# Designing a minibinder against a universal stress protein

How does a small helical protein hold a surface that is oily in one place and charged right beside it? This site on a universal stress protein from Actinomycetota offers a hydrophobic helical patch next to several acidic and basic side chains. A binder has to cover the first while leaving the second with partners or access to water.

All structures and outcomes here are computed, so any effect on binding is a prediction rather than a measurement.

The target sequence: MRVLVVTSEPISAADLSAALPGDVDPNDVEVMVVAPALQSSPLKFWLSDADDAIVRARRTGQETVERLSREGVDVESETGESDPELAIEDALQGFPADEIIVFTHPESEQRYREDVDAEELEQRFRRPVRQATLG

The starting binder, 86 residues long: SEEAIEELKKKLIRKSEFKYKLLKDVLEEIKEKDLSRETLERILKKGEKDKKWAEEVKKIVDHPIVDLLLEVIDEVMAIAKKKLAQ

The two are predicted to dock like this:
């Protein structure tokens, strides 16, 4: 089972396990981590120097890979577009996932374009999309 | 191939739609903010880059979203130019 994980902060194996369907064995899961480079406002998002955002996104992906690999999860990461939907579209071309899990901050802490409509994404990408809250 | 060209067109349309939505949000933000001259100059540079990109897309794709994108880029740049003139 292949799972695409979208997250702007590092996640743990416990975070992943909680977001998966209850009967899924983590040892039977392949994970691709995509870290979007989020910004606090539309202007910052549009003007962003990709260098800083890419560095943060790469670090998030690397930390998540390290955490999940320590628990035996088969995992890799990619740096994605700043927009989560575009990042998902690009990642799916190289990693055809069975499910997508999007980790977002609580509503009061969300960055520009961080929130997603899981039902809309399920219709667009024709596979299950789950939303989980970063702790 | 013809299939590769159609996939390219679909990607360009989706990227144009994303840029349009983003710039509509940018337009609303910059109307209400005091912005430094440095930021206003960055807006003009980014706007010129996005306009060149959209003009190239227009040569490949016949879709209304590209015209809408060009229009909102012009609106954002016009506000930045007006504020710089003050």
């Amino acid at each position: 089972m292949r799972v695409l994980v979208v997250t702007s902060e590092p996640i743990s194996a416990a975070d992943l396990s909680a977001a998966l369907p209850g009967d899924v064995d983590p040892n039977d899961v392949e994970v691709m981590v995509v870290a979007p480079a989020l910004q606090s406002s539309p202007l910052k998002f549009w003007l962003s120097d990709a260098d800083d955002a890419i560095v943060r996104a790469r670090r998030t992906g690397q930390e998540t890979v390290e955490r999940l690999s320590r628990e035996g999860v088969d995992v890799e990461s990619e740096t994605g577009e700043s927009d989560p939907e575009l990042a998902i579209e690009d990642a799916l071309q190289g990693f055809p996932a069975d499910e997508i899990i999007v980790f977002t901050h609580p509503e009061s802490e969300q960055r520009y374009r961080e929130d997603v409509d899981a039902e809309e994404l399920e219709q667009r990408f024709r596979r299950p999309v789950r939303q989980a809250t970063l702790g | 191939s013809e299939e590769a060209i159609e996939e390219l067109k679909k990607k360009l349309i989706r990227k144009s739609e994303f840029k349009y939505k983003l710039l509509k949000d940018v337009l609303e933000e910059i109307k209400e903010k005091d912005l430094s001259r440095e930021t206003l100059e960055r807006i003009l540079k980014k706007g010129e880059k996005d306009k060149k990109w959209a003009e190239e897309v227009k040569k490949i794709v016949d879709h209304p979203i590209v015209d809408l994108l060009l229009e909102v880029i012009d609106e954002v740049m016009a506000i930045a130019k007006k504020k710089l003139a003050q």

The target's patch consists of Pro42, Leu43, Phe45, Trp46 and Leu47. The binder meets it mainly with helices 1 and 2, and helix 1 continues toward the target's Asp83, Glu89 and Arg113. Each step edits the best design so far and is compared with it.

## Lysines at the edges of the interface

What happens with arginine in place of the binder's Lys46, on helix 2? The calculation has no real preference. Both side chains rest against the target's Trp46 and Leu47. Arginine adds a hydrogen bond to the Trp46 backbone, to no evident benefit, and lysine stays.

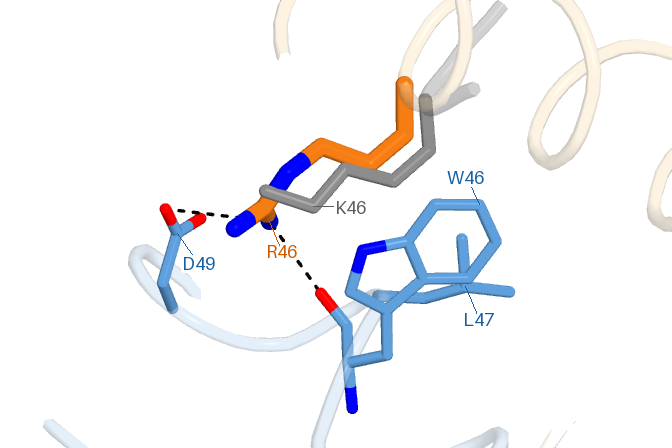
Arginine in place of binder Lys46 beside target Trp46, Leu47 and Asp49, with the old side chain gray, the new one orange and the target's residues blue. In every panel, a dashed line is a polar contact in that particular model; some don't hold up in repeat predictions, and the text doesn't count them.

How about arginine in place of Lys11, on the binder's helix 1? Again the calculation is indifferent. Lysine only grazes the target's Asp90 and Gln93, and arginine finds no lasting partner.

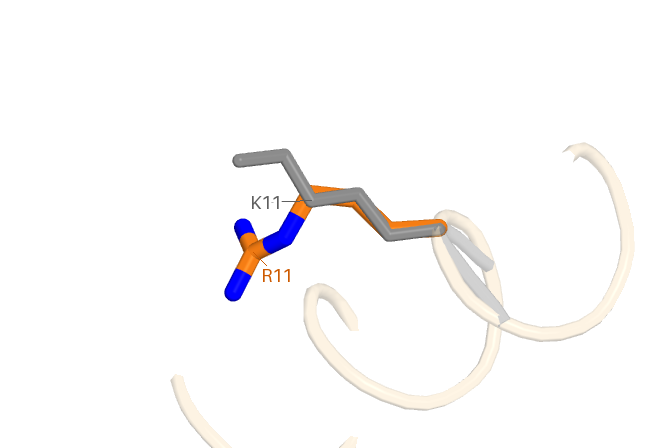
Arginine in place of binder Lys11, with the old binder laid onto the new pose and no target residue near enough to draw.

And isoleucine in place of the binder's Lys11? This is neither favored nor disfavored. Isoleucine makes no sustained contact with the target, which suggests that the charge here contributes little in the starting design.

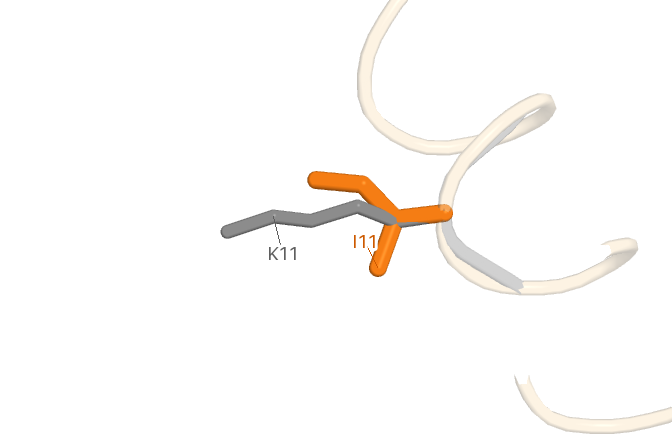
Isoleucine in place of binder Lys11, with the old binder overlaid on the new pose and no target residue within drawing range.

What of arginine in place of both Lys11 and Lys46 in the binder? The pair comes out about level. As in the separate steps, Arg11 stays clear of the target and Arg46 hydrogen-bonds to the backbone of the target's Trp46. The starting design remains the best so far.

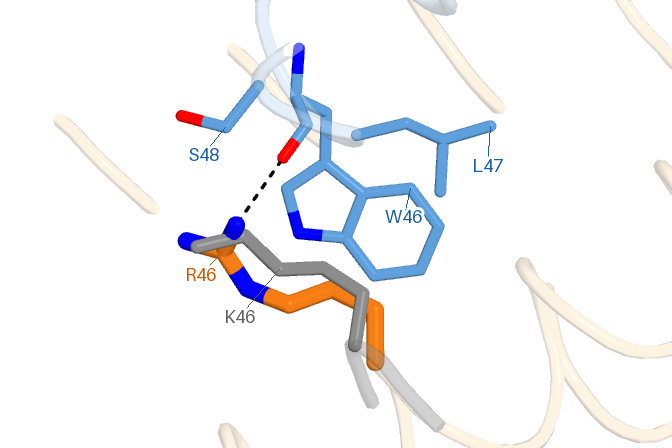
Arginine in place of binder Lys46, near target Trp46, Leu47 and Ser48.

## The hydrophobic patch and its rim

How does the binder fare with glutamate in place of Val26 and asparagine in place of Lys46? The calculation strongly disfavors this, and yields no reliable placement on the target. Valine, on helix 1, sits among the target's Pro42, Leu43 and Trp46, where burying a carboxylate would probably be costly. Asparagine also lacks the long lysine stem that lies along the target's Trp46 and Leu47, so either edit could be responsible.

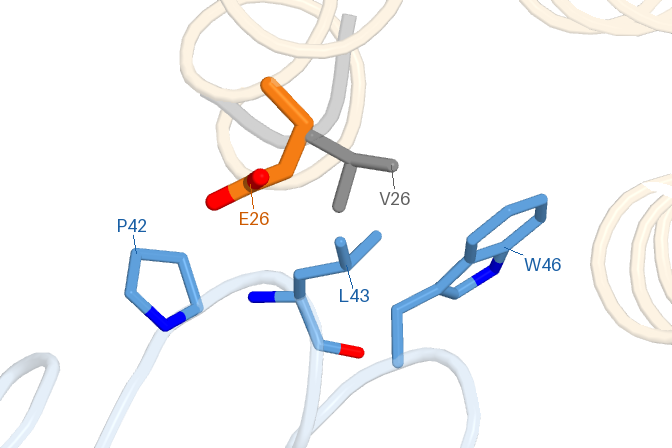
Glutamate in place of binder Val26, with target Pro42, Leu43 and Trp46.

What does alanine in place of the binder's Arg14 do? It leaves the prediction essentially unchanged. This helix 1 arginine forms a salt bridge with the target's Glu89 but also lies near the positive Arg124. Alanine gives up both attraction and repulsion, which may roughly cancel.

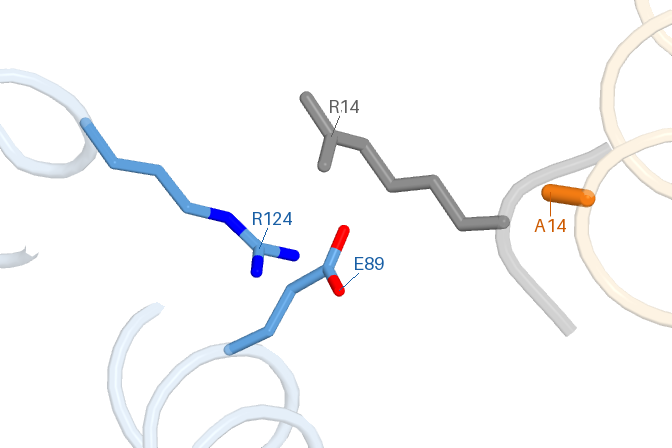
Alanine in place of binder Arg14, with target Glu89 and Arg124.

What about lysine in place of the binder's Arg14, together with isoleucine in place of its Glu29? This is disfavored, and the complex becomes too uncertain to read. Glu29, on helix 1, lies against the target's Leu43 and hydrogen-bonds to its backbone and to Ser41. Isoleucine cannot make those bonds. Since position 14 tolerates alanine, losing the glutamate is the likelier cause, though it is not tested alone.

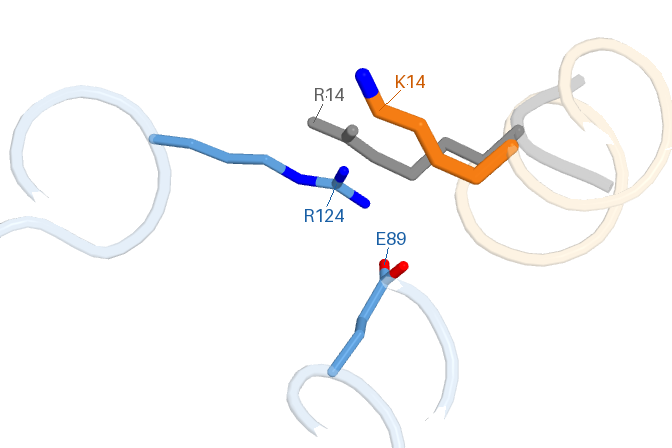
Lysine in place of binder Arg14, with target Glu89 and Arg124.

Does isoleucine in place of the binder's Thr39 matter? The calculation sees little difference. From helix 2, both residues merely brush the target's Leu43 and Leu47, so the added hydrophobic surface seems too distant to help.

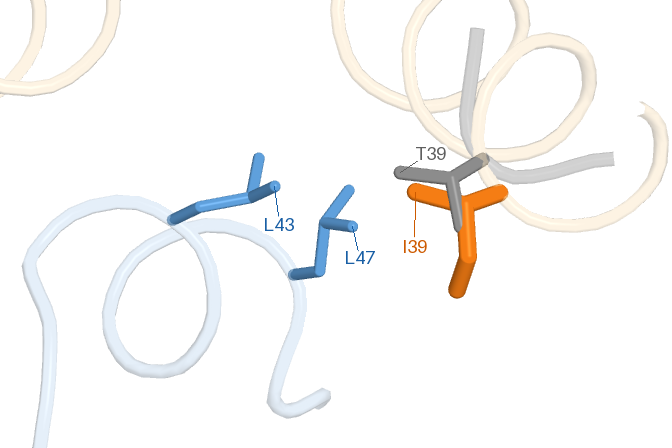
Isoleucine in place of binder Thr39, near target Leu43 and Leu47.

## Along the middle of helix 1

What comes of serine in place of the binder's Phe18, with lysine in place of its Leu68? The calculation favors the pair, and it becomes the best design so far. Phenylalanine lies against the target's Phe45, Asp83, Leu86 and Arg113, a partly charged neighborhood. Serine instead hydrogen-bonds to Asp83 and Arg113, with a backbone hydrogen bond to Arg113 as well.

Nearby, the binder's Lys15 gains a salt bridge with the target's Glu81, and its Arg14 settles against Glu89. Position 68, on helix 3, stays off the target before and after. The contacts therefore point toward serine, but the gain belongs to both edits together.

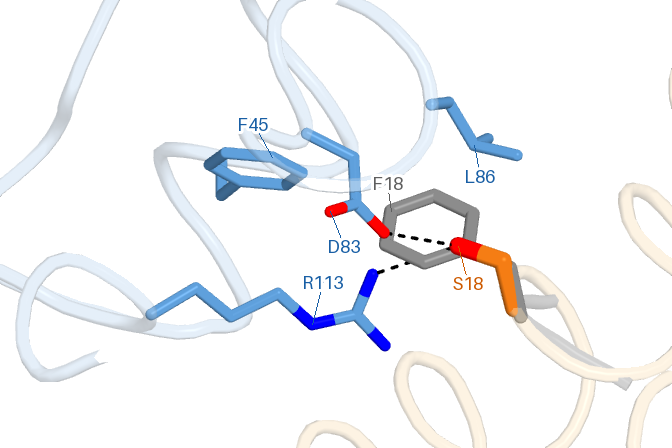
Serine in place of binder Phe18, with target Phe45, Asp83, Leu86 and Arg113.

How do asparagine in place of Asp25 and valine in place of Ile30 affect the binder? They are disfavored, with no dependable model of the complex. Asp25 rests against the target's Pro42 and Tyr112 and hydrogen-bonds to the tyrosine, while Ile30 touches the target's Leu43. Removing a charge or shortening a hydrophobic side chain could each matter, and this step cannot separate them.

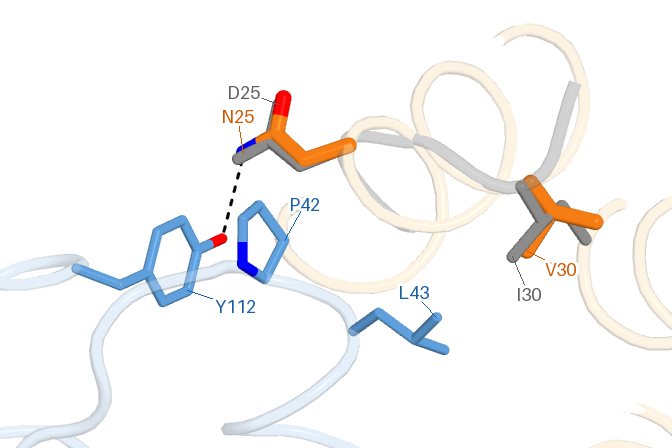
Asparagine in place of binder Asp25 and valine in place of Ile30, with target Pro42, Leu43 and Tyr112.

What if phenylalanine stands in place of both Leu22 and Ile43 in the binder? This is heavily disfavored by the calculation, and the binding arrangement is left unresolved. Leu22 nestles among the target's Pro42, Phe45, Trp46 and Tyr112. Ile43, on helix 2, meets the target's Leu43, Trp46 and Leu47. Rigid rings may be too bulky for one or both spaces.

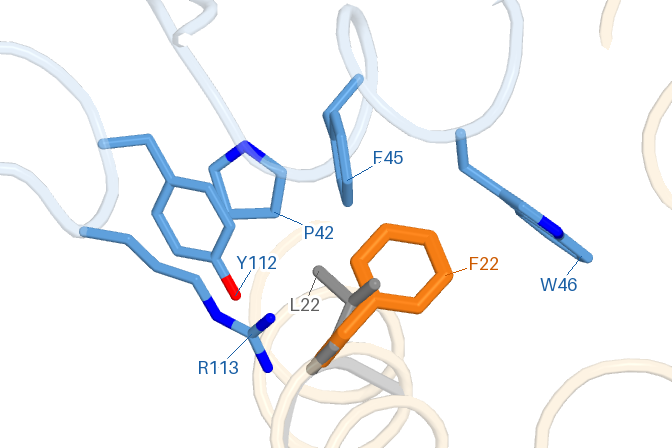
Phenylalanine in place of binder Leu22, with target Pro42, Phe45, Trp46, Tyr112 and Arg113.

And tyrosine in place of the binder's Leu22, on its own? The calculation disfavors it. Tyrosine still meets the target's Phe45, Trp46 and Tyr112 but loses Pro42, and the binder's Ser18 loses its hydrogen bonds to the target's Arg113. The larger ring appears to disturb the fit a helical turn away.

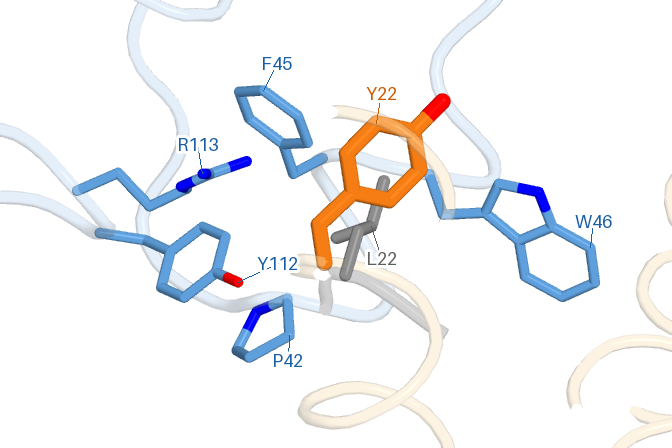
Tyrosine in place of binder Leu22, with target Pro42, Phe45, Trp46, Tyr112 and Arg113.

Where does alanine in place of the binder's Ser18 lead? To a design the calculation disfavors. The backbone hydrogen bond to the target's Arg113 survives, but the side-chain bonds to Asp83 and Arg113 go, as does the salt bridge from binder Lys15 to target Glu81. Small size alone seems insufficient here, and serine stays.

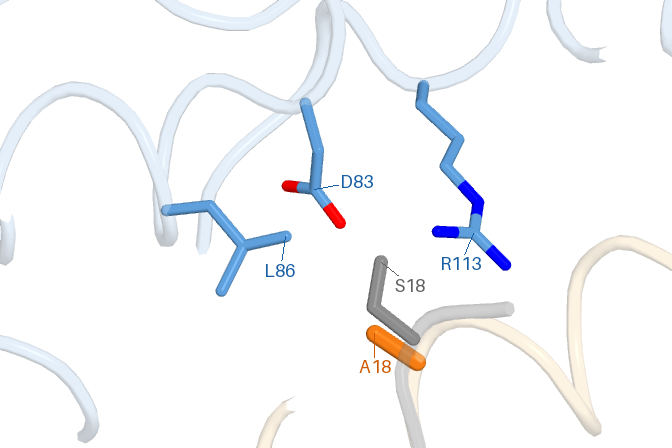
Alanine in place of binder Ser18, with target Asp83, Leu86 and Arg113.

## Around the target's Trp46

How does arginine in place of the binder's Lys46 fare now that Ser18 and Lys68 are present? It is neither favored nor disfavored. Arginine keeps the contacts with the target's Trp46 and Leu47, and adds a hydrogen bond to the Trp46 backbone and a salt bridge with Asp49. Water may compete well for such bonds at the rim. Lysine is kept.

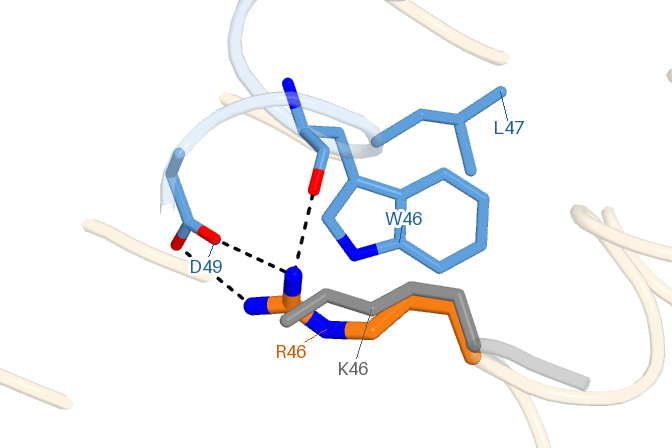
Arginine in place of binder Lys46, with target Trp46, Leu47 and Asp49.

What follows from arginine in place of the binder's Lys11 and tryptophan in place of its Val76? This combination is favored, and both edits carry forward. Lys11 by now forms a salt bridge with the target's Asp90, which arginine preserves. On helix 3, valine and tryptophan both touch the target's Trp46, but the larger ring plausibly covers it better. Arg11 was neutral earlier, although in a different background, so the credit cannot be firmly divided.

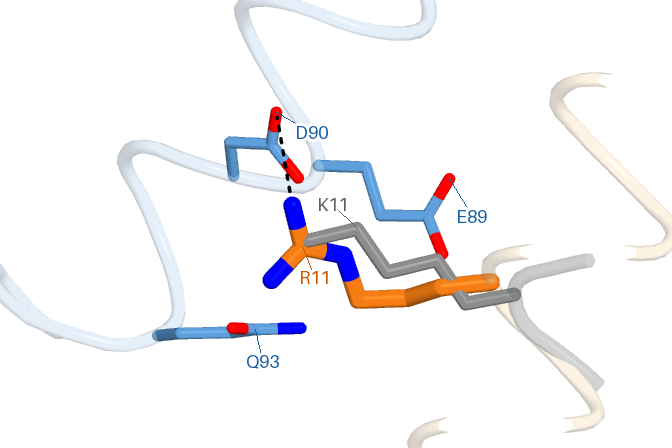
Arginine in place of binder Lys11, with target Glu89, Asp90 and Gln93.

What is the effect of glutamine in place of the binder's Leu22? The calculation disfavors it sharply and cannot position the binder with confidence. Glutamine is near leucine in size, but would bring a polar amide among the target's Pro42, Phe45, Trp46 and Tyr112. Taken with the aromatic variants, this suggests that both shape and hydrophobicity matter here.

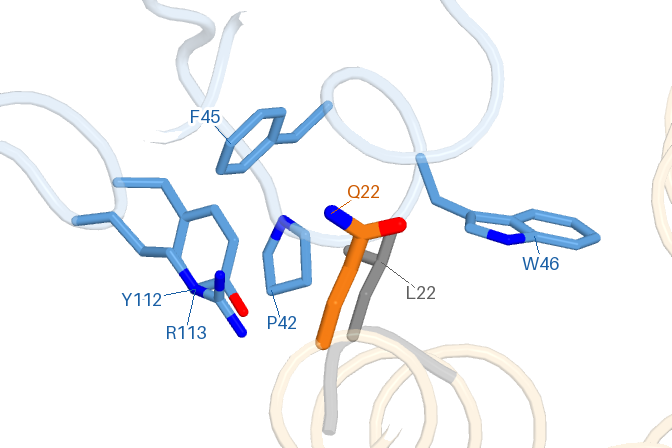
Glutamine in place of binder Leu22, with target Pro42, Phe45, Trp46, Tyr112 and Arg113.

How about alanine in place of the binder's Lys19 and histidine in place of its Asp25? Together they are disfavored. Neither residue at position 19 engages the target, and histidine retains aspartate's contacts with the target's Pro42 and Tyr112, hydrogen bond included. The contacts do not explain this result.

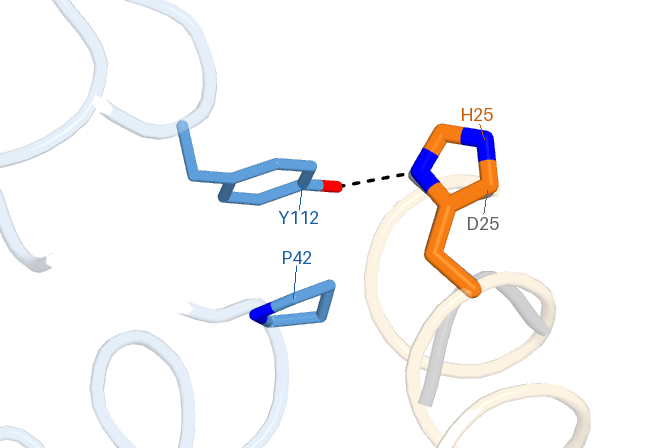
Histidine in place of binder Asp25, with target Pro42 and Tyr112.

What does alanine in place of the binder's Gly47 change? It is strongly favored by the calculation, and becomes the best design so far. Glycine, on helix 2, scarcely reaches the target's Trp46, whereas alanine's methyl group sits against it. The methyl probably fills a small gap, and alanine's greater preference for helices may also steady the binder.

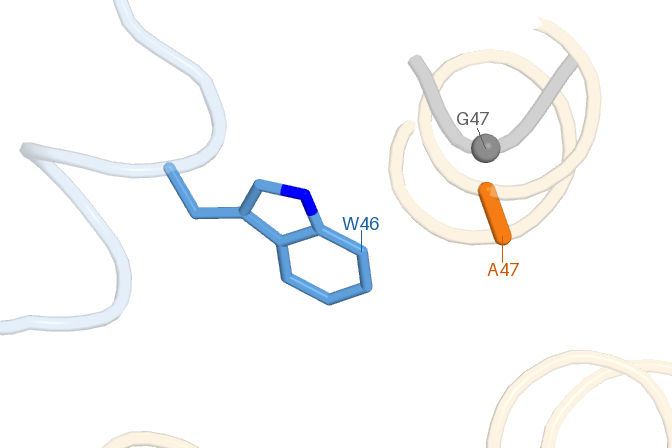
Alanine in place of binder Gly47, beside target Trp46.

What happens with arginine in place of the binder's Lys49 and valine in place of its Trp76? The calculation disfavors this by a wide margin. Position 49, on helix 2, stays away from the target with either residue. Valine still touches the target's Trp46, and the binder's Ile30 gains contact with the target's Leu43. Losing the large ring is the likelier explanation, in keeping with the earlier gain when tryptophan arrived, but neither step isolates it.

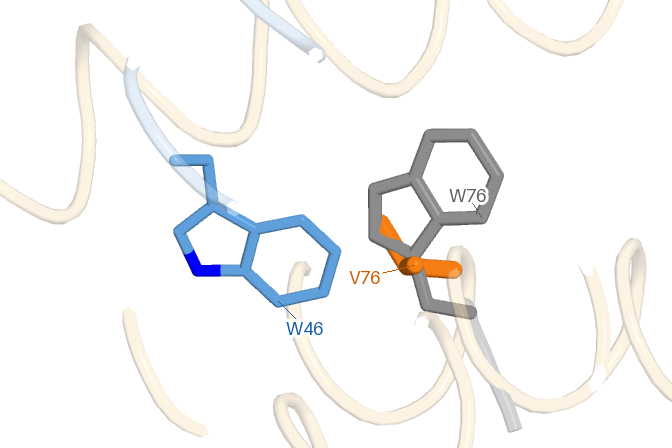
Valine in place of binder Trp76, beside target Trp46.

## What this target wants

The best design overall carries Arg11, Ser18, Ala47, Lys68 and Trp76. The calculation strongly favors it over the start, and its interface is predicted with confidence.

Its sequence: SEEAIEELKKRLIRKSESKYKLLKDVLEEIKEKDLSRETLERILKKAEKDKKWAEEVKKIVDHPIVDKLLEVIDEWMAIAKKKLAQ

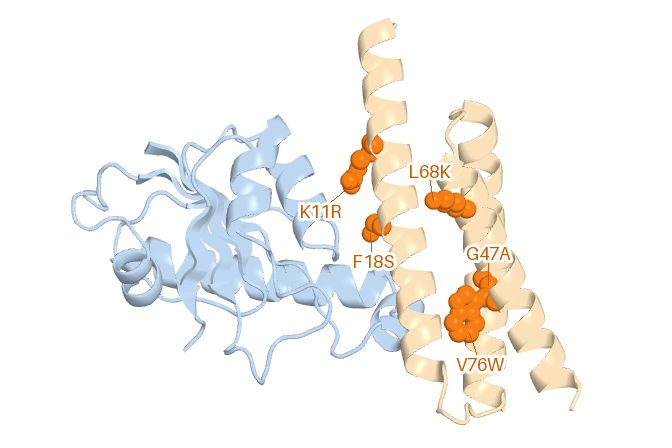
The final complex, with the target pale blue, the binder pale orange and the side chains that differ from the start as orange spheres.

Above all, the predictions favor a close hydrophobic enclosure for the target's Trp46. The binder builds it from Leu22, Leu23, Val26, Ile43, the stem of Lys46, Ala47 and Trp76, with Asp50 supplying a hydrogen bond. Size matters by position: leucine at 22, a methyl group at 47 and probably a large aromatic at 76.

Beside the patch, they favor a small hydrogen-bonding residue at binder position 18, facing the target's Asp83 and Arg113. The binder's Asp25 and Glu29, which bond to the target's Tyr112 and Ser41, look worth keeping, though both are only changed alongside other edits. Basic residues at binder positions 11, 14 and 15 complement the target's Glu81, Glu89 and Asp90, but the single edits tried at 11 and 14 make little difference.

The predictions argue against aromatic or polar replacements for the binder's Leu22 and, less certainly, against a charge at 26 or extra bulk at 43. Additional polar bonds from position 46 bring no predicted gain.